# Shaping a nanobody against a Planctomycetia membrane-associated protein

The target is a membrane-associated protein from Planctomycetia, possibly a single domain of it. The site combines two helical stretches, a strand near the N-terminus and neighbouring loops, and it mixes hydrophobic side chains with several glutamates.

Target sequence: MRNEKVELTKVIVVTETQLEDEMLTHFKSLGIKGFTCMSCWGQGHHQVYDEPFIGHSQTRIEIVTTEAIADEIVDYCRQDAYENRAVSAYFELVQVRDPERFV

Starting nanobody (VHH) sequence: EVQLLESGGGEVQPGGSLRLSCAASGFTISDYYMSWYRQAPGKQREWVSTINDEGELYYAESVKGRFTISRDNAKNTLYLQMSSLRAEDTAVYYCATYTAYLTPSRRLETKWYWGQGTLVTVKP

This is the structural model for those sequences.
């Protein structure tokens, strides 16, 4: 028997790896139940991250949560202290059958 | 009705101490994440500290070792003990919590609740 689908928000944060721990500490304080981290590389509006050294200096953090908590995460990433840092965040809408695992 | 009422703010010399209180009504604080935030004039609201429903404590790096969050479940009151205060700690301090609810369109949402704030001024 399948539970009905419930809509949640997935927020994706791509950040300099050295910011990961302080960001996750804050996200945990918001009550997120889990996260996924992966090493990544790419190109953004500030600089290119396309070599093993450069690409592995970036971390992609994925969090499935409510829209309100996701908004707080994005607001945190847009704070003035990060204005000149390689930090970006964006949203995806997702559906889950077990919302209690995420919120 | 959910209400949060902060108190305990005031003026203090650098290196001094203050204890902030947040009296909560309309819910049981031990069932929820409870947080302190602060906002200095002209700046964005900044997270300070959180105690979760399991009693785990979280602190912003800028206050770690100087501030202690705690709660008194019998009084339904959240506390922030501040010590070694600095000029940069000058701000309005807010108590905050949140609840979750399912919308008619089957989206799970979070609503934040904020107190009105208490002013802490650390003299230059």
């Amino acid at each position: 028997m399948r539970n009905e689908k419930v809509e949640l928000t997935k927020v994706i944060v791509v950040t300099e790896t050295q910011l990961e721990d302080e960001m996750l500490t804050h996200f945990k304080s918001l009550g997120i139940k889990g996260f996924t981290c992966m090493s990544c590389w790419g190109q953004g509006h500030h600089q290119v991250y396309d070599e093993p050294f450069i690409g592995h200096s970036q971390t992609r953090i994925e969090i499935v949560t409510t829209e309100a908590i996701a908004d707080e995460i994005v607001d945190y990433c847009r704070q003035d202290a990060y204005e000149n840092r390689a930090v970006s965040a964006y949203f995806e809408l997702v559906q889950v059958r077990d919302p209690e695992r995420f919120v | 009705e959910v209400q949060l009422l902060e108190s305990g703010g005031g003026e203090v010399q650098p290196g001094g101490s203050l204890r902030l209180s947040c009296a909560a009504s309309g819910f049981t604080i031990s069932d929820y994440y409870m947080s302190w935030y602060r906002q200095a004039p002209g700046k964005q609201r900044e997270w300070v500290s959180t105690i979760n429903d399991e009693g785990e404590l979280y602190y912003a790096e800028s206050v770690k070792g100087r501030f202690t969050i705690s709660r008194d479940n019998a009084k339904n009151t959240l506390y922030l003990q501040m010590s070694s205060l600095r000029a940069e700690d000058t701000a309005v301090y807010y108590c905050a919590t949140y609840t979750a609810y399912l919308t008619p369109s089957r989206r799970l949402e979070t609503k934040w609740y904020w107190g009105q704030g208490t002013l802490v001024t650390v003299k230059p």

Every structure and binding effect here is inferred by computation, not observed in an experiment. Residues are numbered sequentially along each chain, without an antibody numbering scheme. All edits are to the binder, and each mutant is built from and compared with the running best, initially the starting design.

## The helical face and the acidic strand

True or false: relative to the running best, Glu54→Asp/Glu56→Gly/Tyr98→Thr would favor binding? False; it is predicted to disfavor it. The CDR2 glutamates have no steady target contact, whereas Tyr98 in CDR3 rests on target Leu30 and hydrogen-bonds to its backbone. Threonine may be too short to cover that leucine, though the mutant's placement is too uncertain to confirm this.

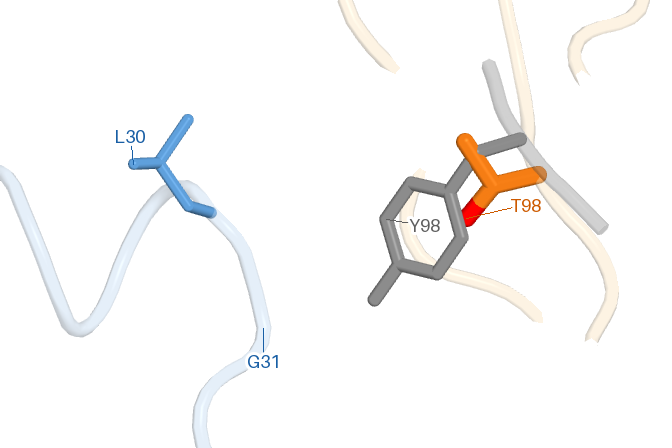
Tyr98→Thr beside target Leu30 and Gly31, with the old side chain gray, the new one orange and the target's residues blue. Dashes in these pictures mark polar contacts in a single prediction; the text follows the consensus of the predictions, so the two can differ.

Would Arg106→Met/Arg107→Gly make the nanobody bind any differently? Yes, far more weakly, by prediction. In CDR3, Arg106 forms a salt bridge with target Glu4 and hydrogen-bonds to the backbone of target Lys5 and Glu7, while Arg107 pairs with target Glu7 and Glu67. The edits remove positive charge beside an acidic patch, and glycine may also loosen the loop.

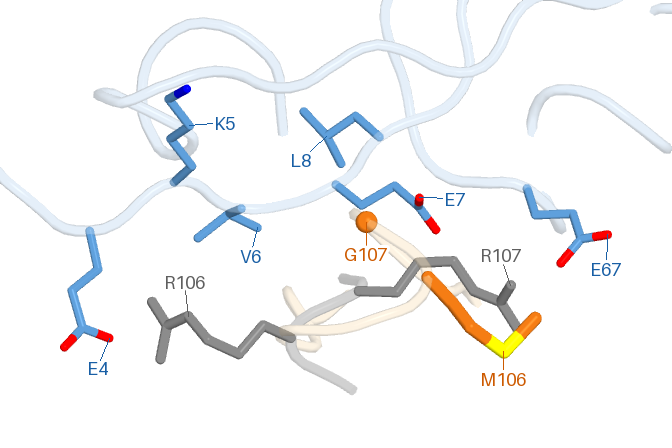
Arg106→Met/Arg107→Gly laid onto the earlier design's pose, near target Glu4, Glu7 and Glu67.

Does the Tyr33→His/Arg107→His/Glu109→Arg mutant outperform the running best at binding? No, it is predicted to underperform badly. Tyr33 in CDR1 covers target Ser29, Leu30 and Gly31. Glu109 in CDR3 lies near the like-charged target Glu67, so reversing its charge looks attractive. Any such benefit may be outweighed by histidine, which is smaller than tyrosine and, unlike arginine, mostly neutral.

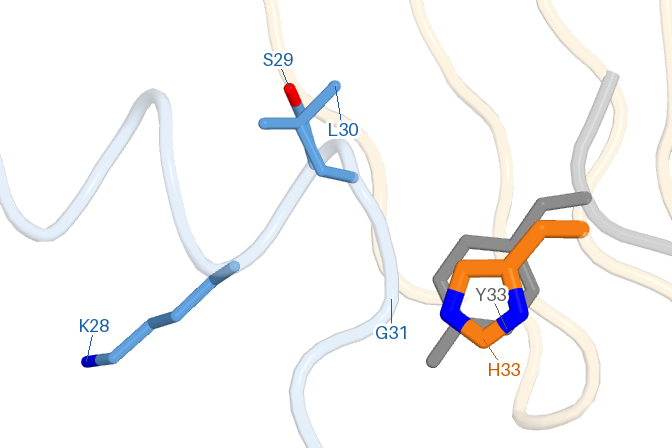
Tyr33→His beside target Lys28, Ser29, Leu30 and Gly31.

## CDR3 and the hydrophobic surface

How is the thermodynamic favorability of binding affected by Thr110→Tyr/Trp112→Phe? It is computed to go down sharply. The binder's Thr110 hydrogen-bonds to target Thr66 and fits against target Ala68 and Ile69, while its Trp112 leans on target Leu30 and Glu72. A bulky tyrosine may not fit the threonine's niche, but this mutant cannot separate the two edits.

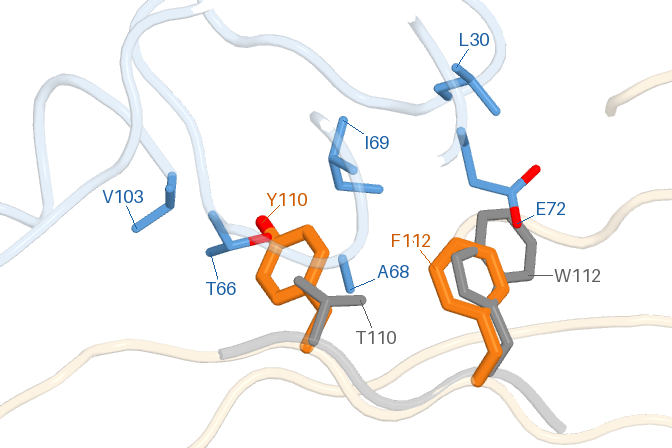
Thr110→Tyr/Trp112→Phe among target Leu30, Thr66, Ala68, Ile69 and Glu72.

Would the nanobody bind better or worse after Leu102→His/Leu108→Ile/Trp112→Val? Much worse, the prediction says. In CDR3, Leu102 only grazes target Val6, but Leu108 nestles against target Leu8, Thr66 and Val103 and shares a backbone hydrogen bond with target Glu7. Isoleucine branches closer to the backbone and may disturb that fit, while valine offers far less surface than the binder's Trp112.

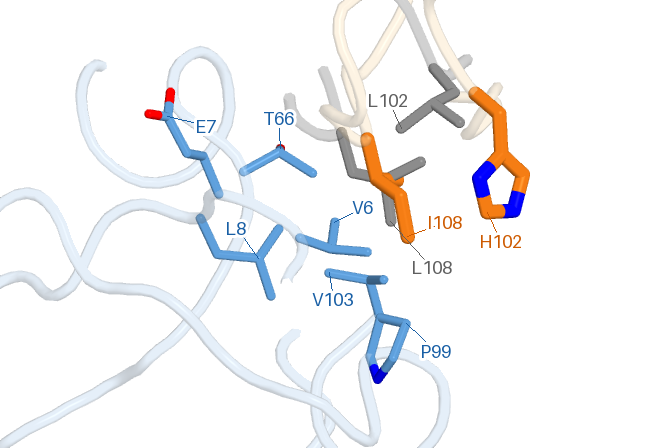
Leu108→Ile and Leu102→His with target Val6, Glu7, Leu8 and Val103.

## CDR1, CDR2 and their CDR3 neighbours

True or false: Tyr33→Gln/Tyr58→Asn would favor binding? False; it is expected to disfavor it. Tyr58 in CDR2 lies against target Lys28 and Ser29, on the same helix end that the binder's Tyr33 covers. Polar amides probably replace the broad faces of these rings poorly, and no dependable bound arrangement emerges.

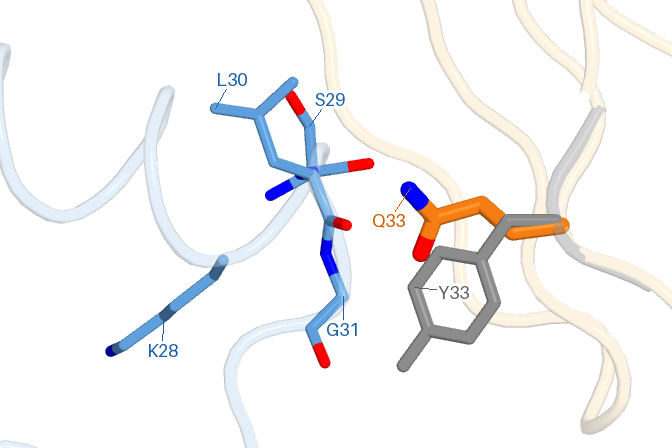
Tyr33→Gln laid onto the earlier design's pose, beside target Lys28 through Gly31.

Would Thr50→Ile/Tyr59→Phe/Arg107→Asp change how the nanobody binds? Yes, modelled binding is far weaker. In CDR2, Thr50 touches target Ser29 and Tyr59 just brushes target Thr25. The likeliest trouble is in CDR3, where aspartate would bring negative charge toward target Glu7 and Glu67, although crowding by the isoleucine may contribute.

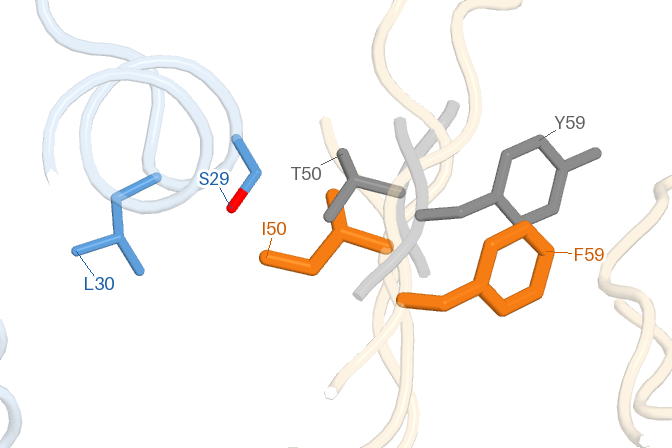
Thr50→Ile/Tyr59→Phe near target Ser29 and Leu30.

Does the Tyr58→Val/Trp112→Leu mutant outperform the running best? No, its predicted binding falls far short. Both edits replace aromatic rings, one against target Lys28 and Ser29 and the other against target Leu30 and Glu72. The substitutes are hydrophobic but smaller, suggesting that reach or flatness matters at one or both positions.

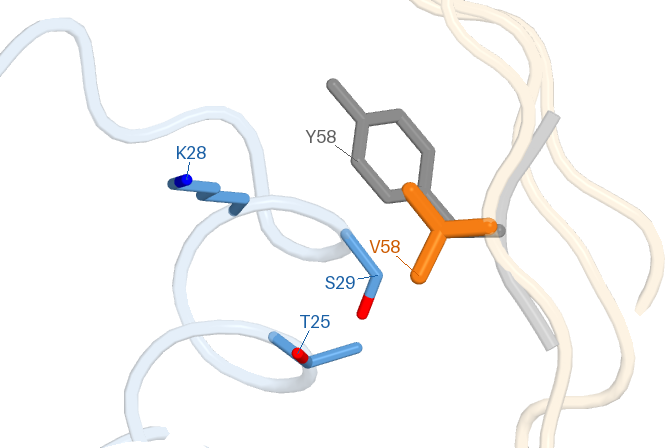
Tyr58→Val beside target Thr25, Lys28 and Ser29.

What does Thr50→Ala/Tyr98→Ile do to the favorability of binding? In the calculation, it drops steeply. Alanine trims the side chain that meets target Ser29, and isoleucine removes the ring over target Leu30. Together they may leave the end of that helix poorly covered, though the mutant's own contacts are unresolved.

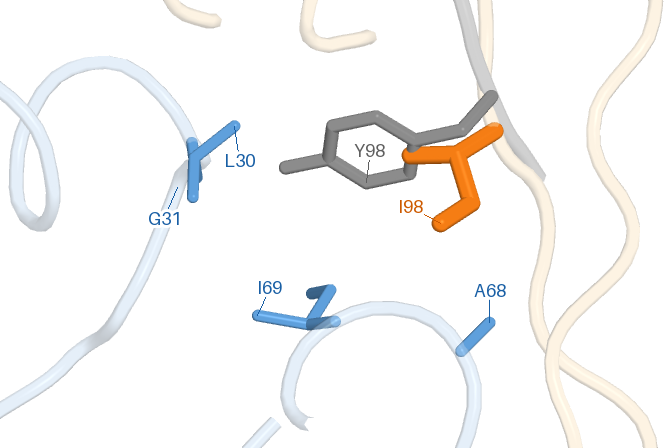
Tyr98→Ile with target Leu30, Gly31, Ala68 and Ile69.

Is binding better or worse after Ser35→Lys/Arg107→Tyr? It is predicted to be much worse. Tyrosine cannot reproduce the arginine's salt bridges to target Glu7 and Glu67. Ser35 in CDR1 has no lasting contact with the target, but a long, charged lysine there could also disturb the binder's own packing.

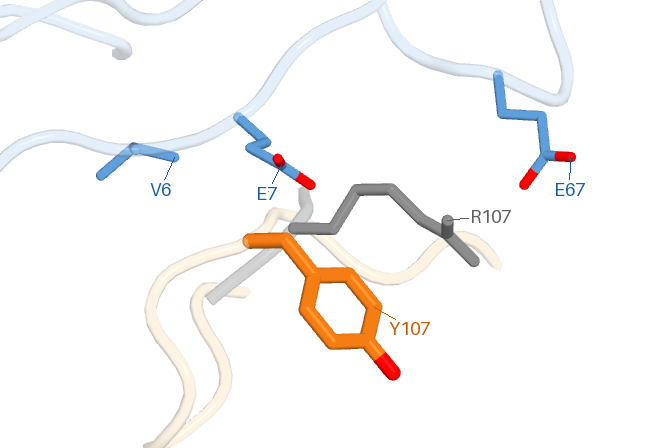
Arg107→Tyr beside target Val6, Glu7 and Glu67.

## CDR3 among the target's glutamates

True or false: Tyr33→Gln/Arg106→Tyr would favor binding? False; it is computed to disfavor it strongly. The binder gives up its ring over target Ser29 through Gly31 and gains one where arginine meets target Glu4 and the nearby backbone. A rigid ring may suit that polar spot poorly, but either edit could be responsible.

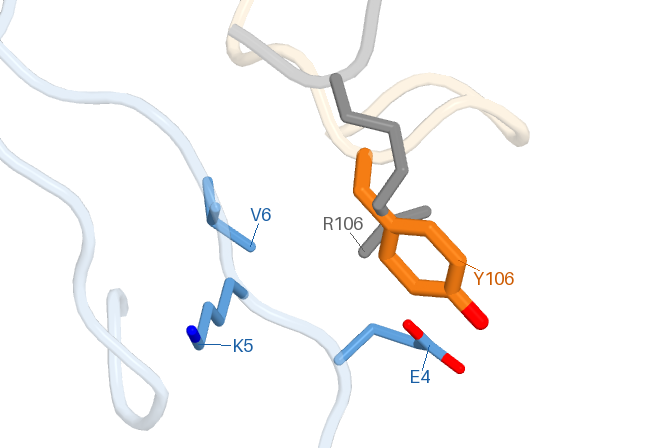
Arg106→Tyr beside target Glu4, Lys5 and Val6.

Would Tyr98→Pro/Ala100→Thr/Glu109→Gln leave binding any different? Yes, it is expected to be weaker. Among these CDR3 positions, Ala100 has no steady target contact, and glutamine at 109 should ease repulsion from target Glu67. Proline, however, removes the ring on target Leu30 and constrains the backbone, which plausibly costs more.

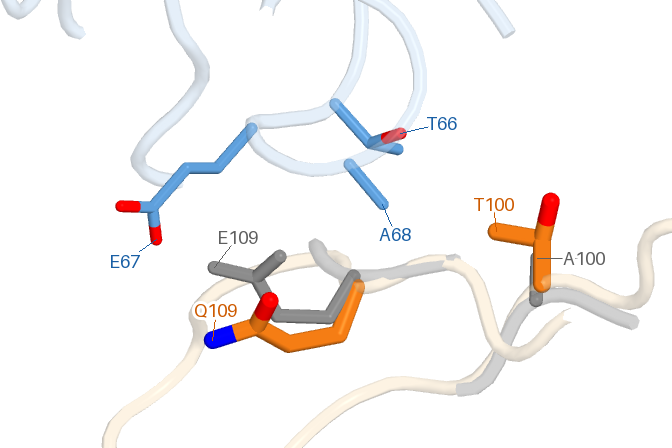
Glu109→Gln and Ala100→Thr near target Thr66, Glu67 and Ala68.

Does Leu108→Ile/Glu109→Tyr outperform the running best at binding? No, it underperforms in the prediction. Once again, removing the negative charge near target Glu67 fails to carry a mutant. Isoleucine may fit against target Leu8 and Val103 less well than leucine does, or the tyrosine may be too bulky.

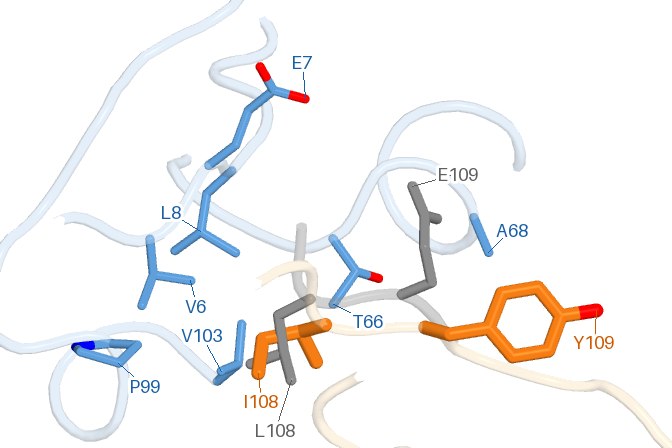
Leu108→Ile/Glu109→Tyr among target Val6, Leu8, Thr66, Ala68 and Val103.

How does the favorability of binding respond to Tyr58→Trp/Glu109→Arg/Thr110→Ser? It is predicted to go down. Serine keeps a hydroxyl for target Thr66 but lacks the methyl group that may help threonine sit against target Ala68 and Ile69. Tryptophan could also be oversized beside target Lys28 and Ser29. Without a reliable bound structure, both ideas remain tentative.

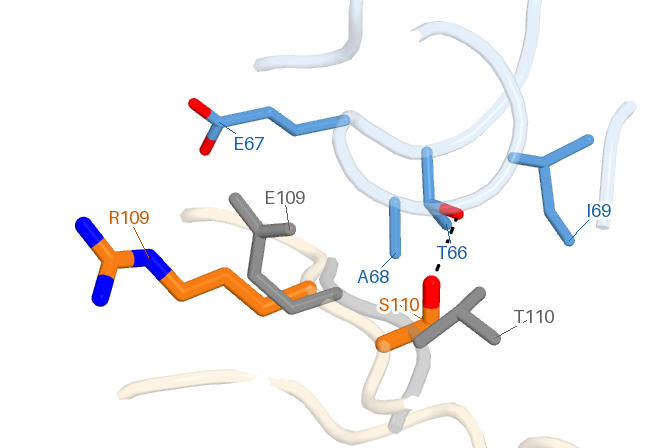
Thr110→Ser and Glu109→Arg beside target Thr66 through Ile69.

Would the nanobody bind better or worse with Tyr33→Pro/Tyr98→Met/Arg106→Lys? Far worse, as modelled, so the starting design remains the running best. Lysine preserves the positive charge near target Glu4, but both tyrosine rings around target Leu30 disappear, and proline may distort CDR1. Keeping the charge is apparently not enough.

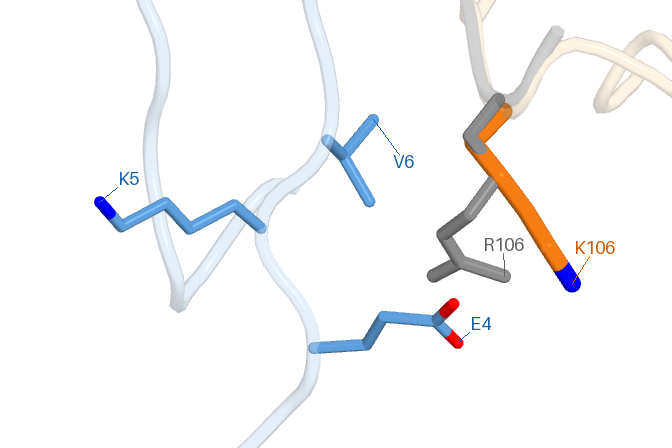
Arg106→Lys beside target Glu4, Lys5 and Val6.

## The aromatic contacts and the loops around them

True or false: Tyr58→Phe/Tyr98→Phe/Arg106→Asn would favor binding? True, by prediction, and this mutant becomes the running best. The binder's Phe58 keeps target Lys28 and Ser29 and adds target Thr25, while its Phe98 stays on target Leu30 without the former hydrogen bond. Its Asn106 trades the salt bridge with target Glu4 for a hydrogen bond and retains the backbone pairing with target Glu7.

Elsewhere, the binder's Leu108 gains target Val6 but loses target Thr66 and its backbone bond to target Glu7, and framework Arg45 loses its salt bridge to target Glu72. No single edit can take the credit, but the rings appear to matter more than their hydroxyls.

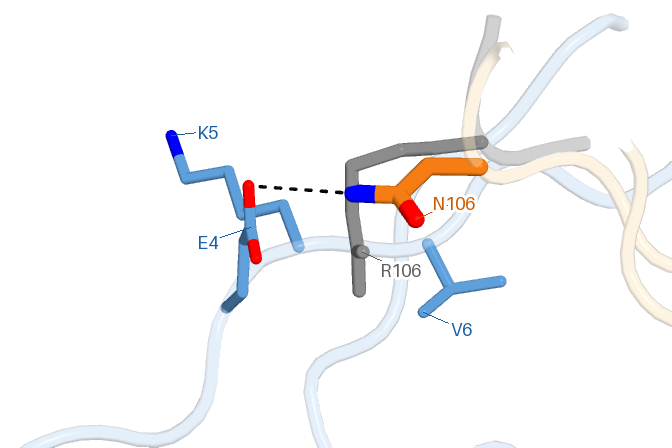
Arg106→Asn beside target Glu4, Lys5 and Val6.

Would Arg107→Lys/Trp112→Phe make the nanobody bind any differently from this running best? Yes, far more strongly in the prediction, and both edits are carried forward. The binder's Arg107 by now only rests against target Glu7; lysine keeps that contact and adds a salt bridge to target Glu67. The binder's Phe112 lets go of target Leu30 but holds target Ile69 and Glu72. Its Leu108 regains the backbone bond to target Glu7, and its Thr110 settles against target Thr66.

The loop may simply seat better. Since Trp112→Phe also appears in the unsuccessful mutant with Thr110→Tyr, suspicion there shifts toward the tyrosine, although the backgrounds differ.

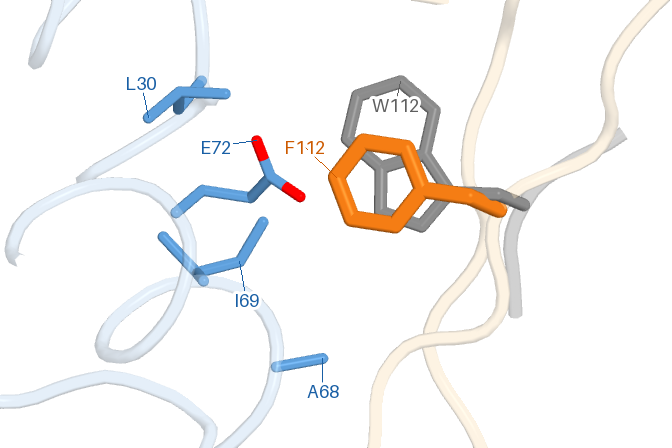
Trp112→Phe among target Leu30, Ala68, Ile69 and Glu72.

Does the Tyr33→Phe/Glu109→Asp/Phe112→His mutant outperform the running best? No, its computed binding is far poorer, and the edits are dropped. Histidine puts a more polar ring against target Ile69, aspartate keeps a negative charge near target Glu67, and phenylalanine removes a hydroxyl from the ring beside target Ser29 and Gly31. Each looks conservative, and the uncertain placement leaves the cause open.

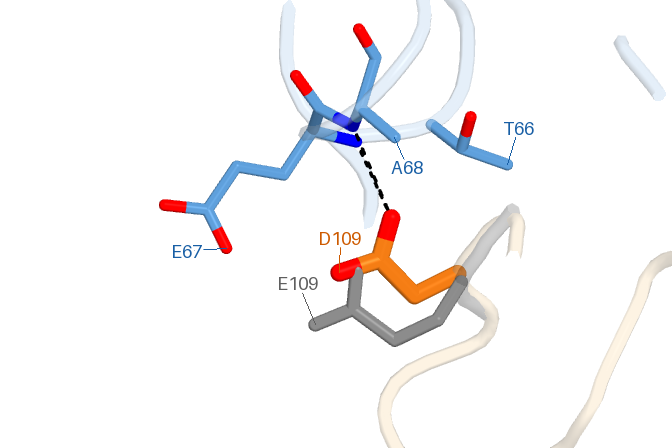
Glu109→Asp beside target Thr66, Glu67 and Ala68.

How is the favorability of binding affected by Met34→Val/Ala100→Thr? It is predicted to go up, and this mutant becomes the running best. Position 34 in CDR1 has no steady target contact before or after, and position 100 in CDR3 merely exchanges a glancing touch on target Val103 for one on target Thr66. The contacts do not explain the gain.

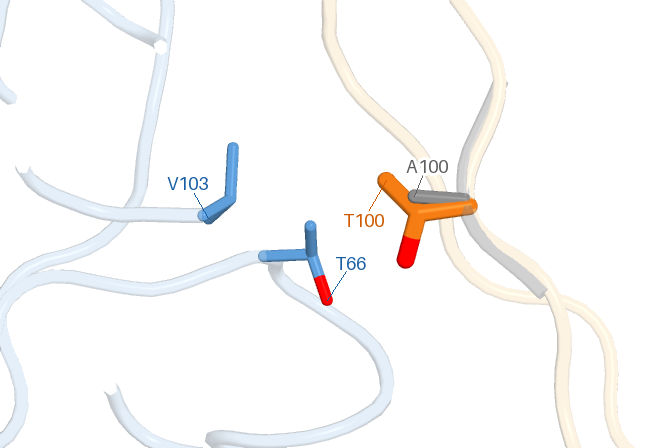
Ala100→Thr near target Thr66 and Val103.

## The interface as a whole

The best design overall carries Met34→Val/Tyr58→Phe/Tyr98→Phe/Ala100→Thr/Arg106→Asn/Arg107→Lys/Trp112→Phe. It is predicted to bind far better than the starting design, with a confidently modelled interface.

Final sequence: EVQLLESGGGEVQPGGSLRLSCAASGFTISDYYVSWYRQAPGKQREWVSTINDEGELFYAESVKGRFTISRDNAKNTLYLQMSSLRAEDTAVYYCATFTTYLTPSNKLETKFYWGQGTLVTVKP

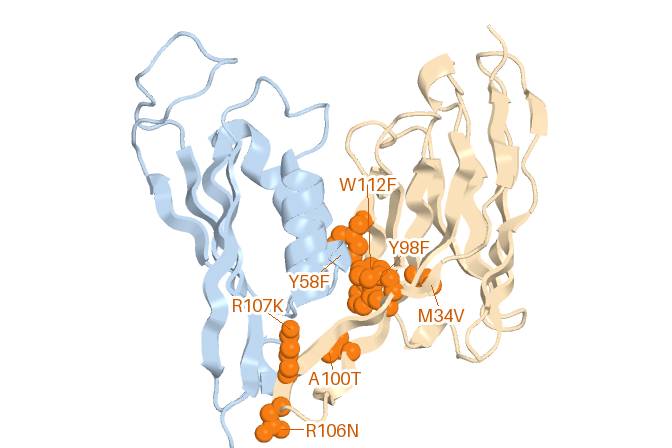
The whole final complex, with the target pale blue, the binder pale orange and the side chains that differ from the start as orange spheres.

So what does this target want? Over its helices, the predictions favor aromatic rings: the binder's Tyr33 on target Ser29 and Gly31, its Phe58 on target Thr25, Lys28 and Ser29, its Phe98 on target Leu30, and its Phe112 on target Ile69 and Glu72. The binder's Trp47 and Thr50 add cover around target Ser29. In the final model, framework Arg45 again forms a salt bridge with target Glu72, framework Gln44 meets target Gln79 and Asp80, and framework Glu61 touches target Glu22.

Along the strand and acidic patch, the predictions favor a CDR3 whose backbone pairs with target Glu7 through binder positions 106 and 108. A neutral asparagine serves at 106, and lysine at 107 supplies positive charge for target Glu67. Leucine at 108 fits against target Val6, Leu8, Pro99 and Val103, and a compact threonine at 110 hydrogen-bonds to target Thr66.

The predictions disfavor mutants that exchange the binder's rings for aliphatic or polar side chains, remove the positive charge at 107, or reshape positions 108 and 110. No mutant that alters the binder's Glu109 comes out ahead, despite its acidic neighbour on the target. Because the edits always come in groups, these preferences are inferences from combinations, and they point toward keeping the rings, the backbone pairing and a well-placed positive charge.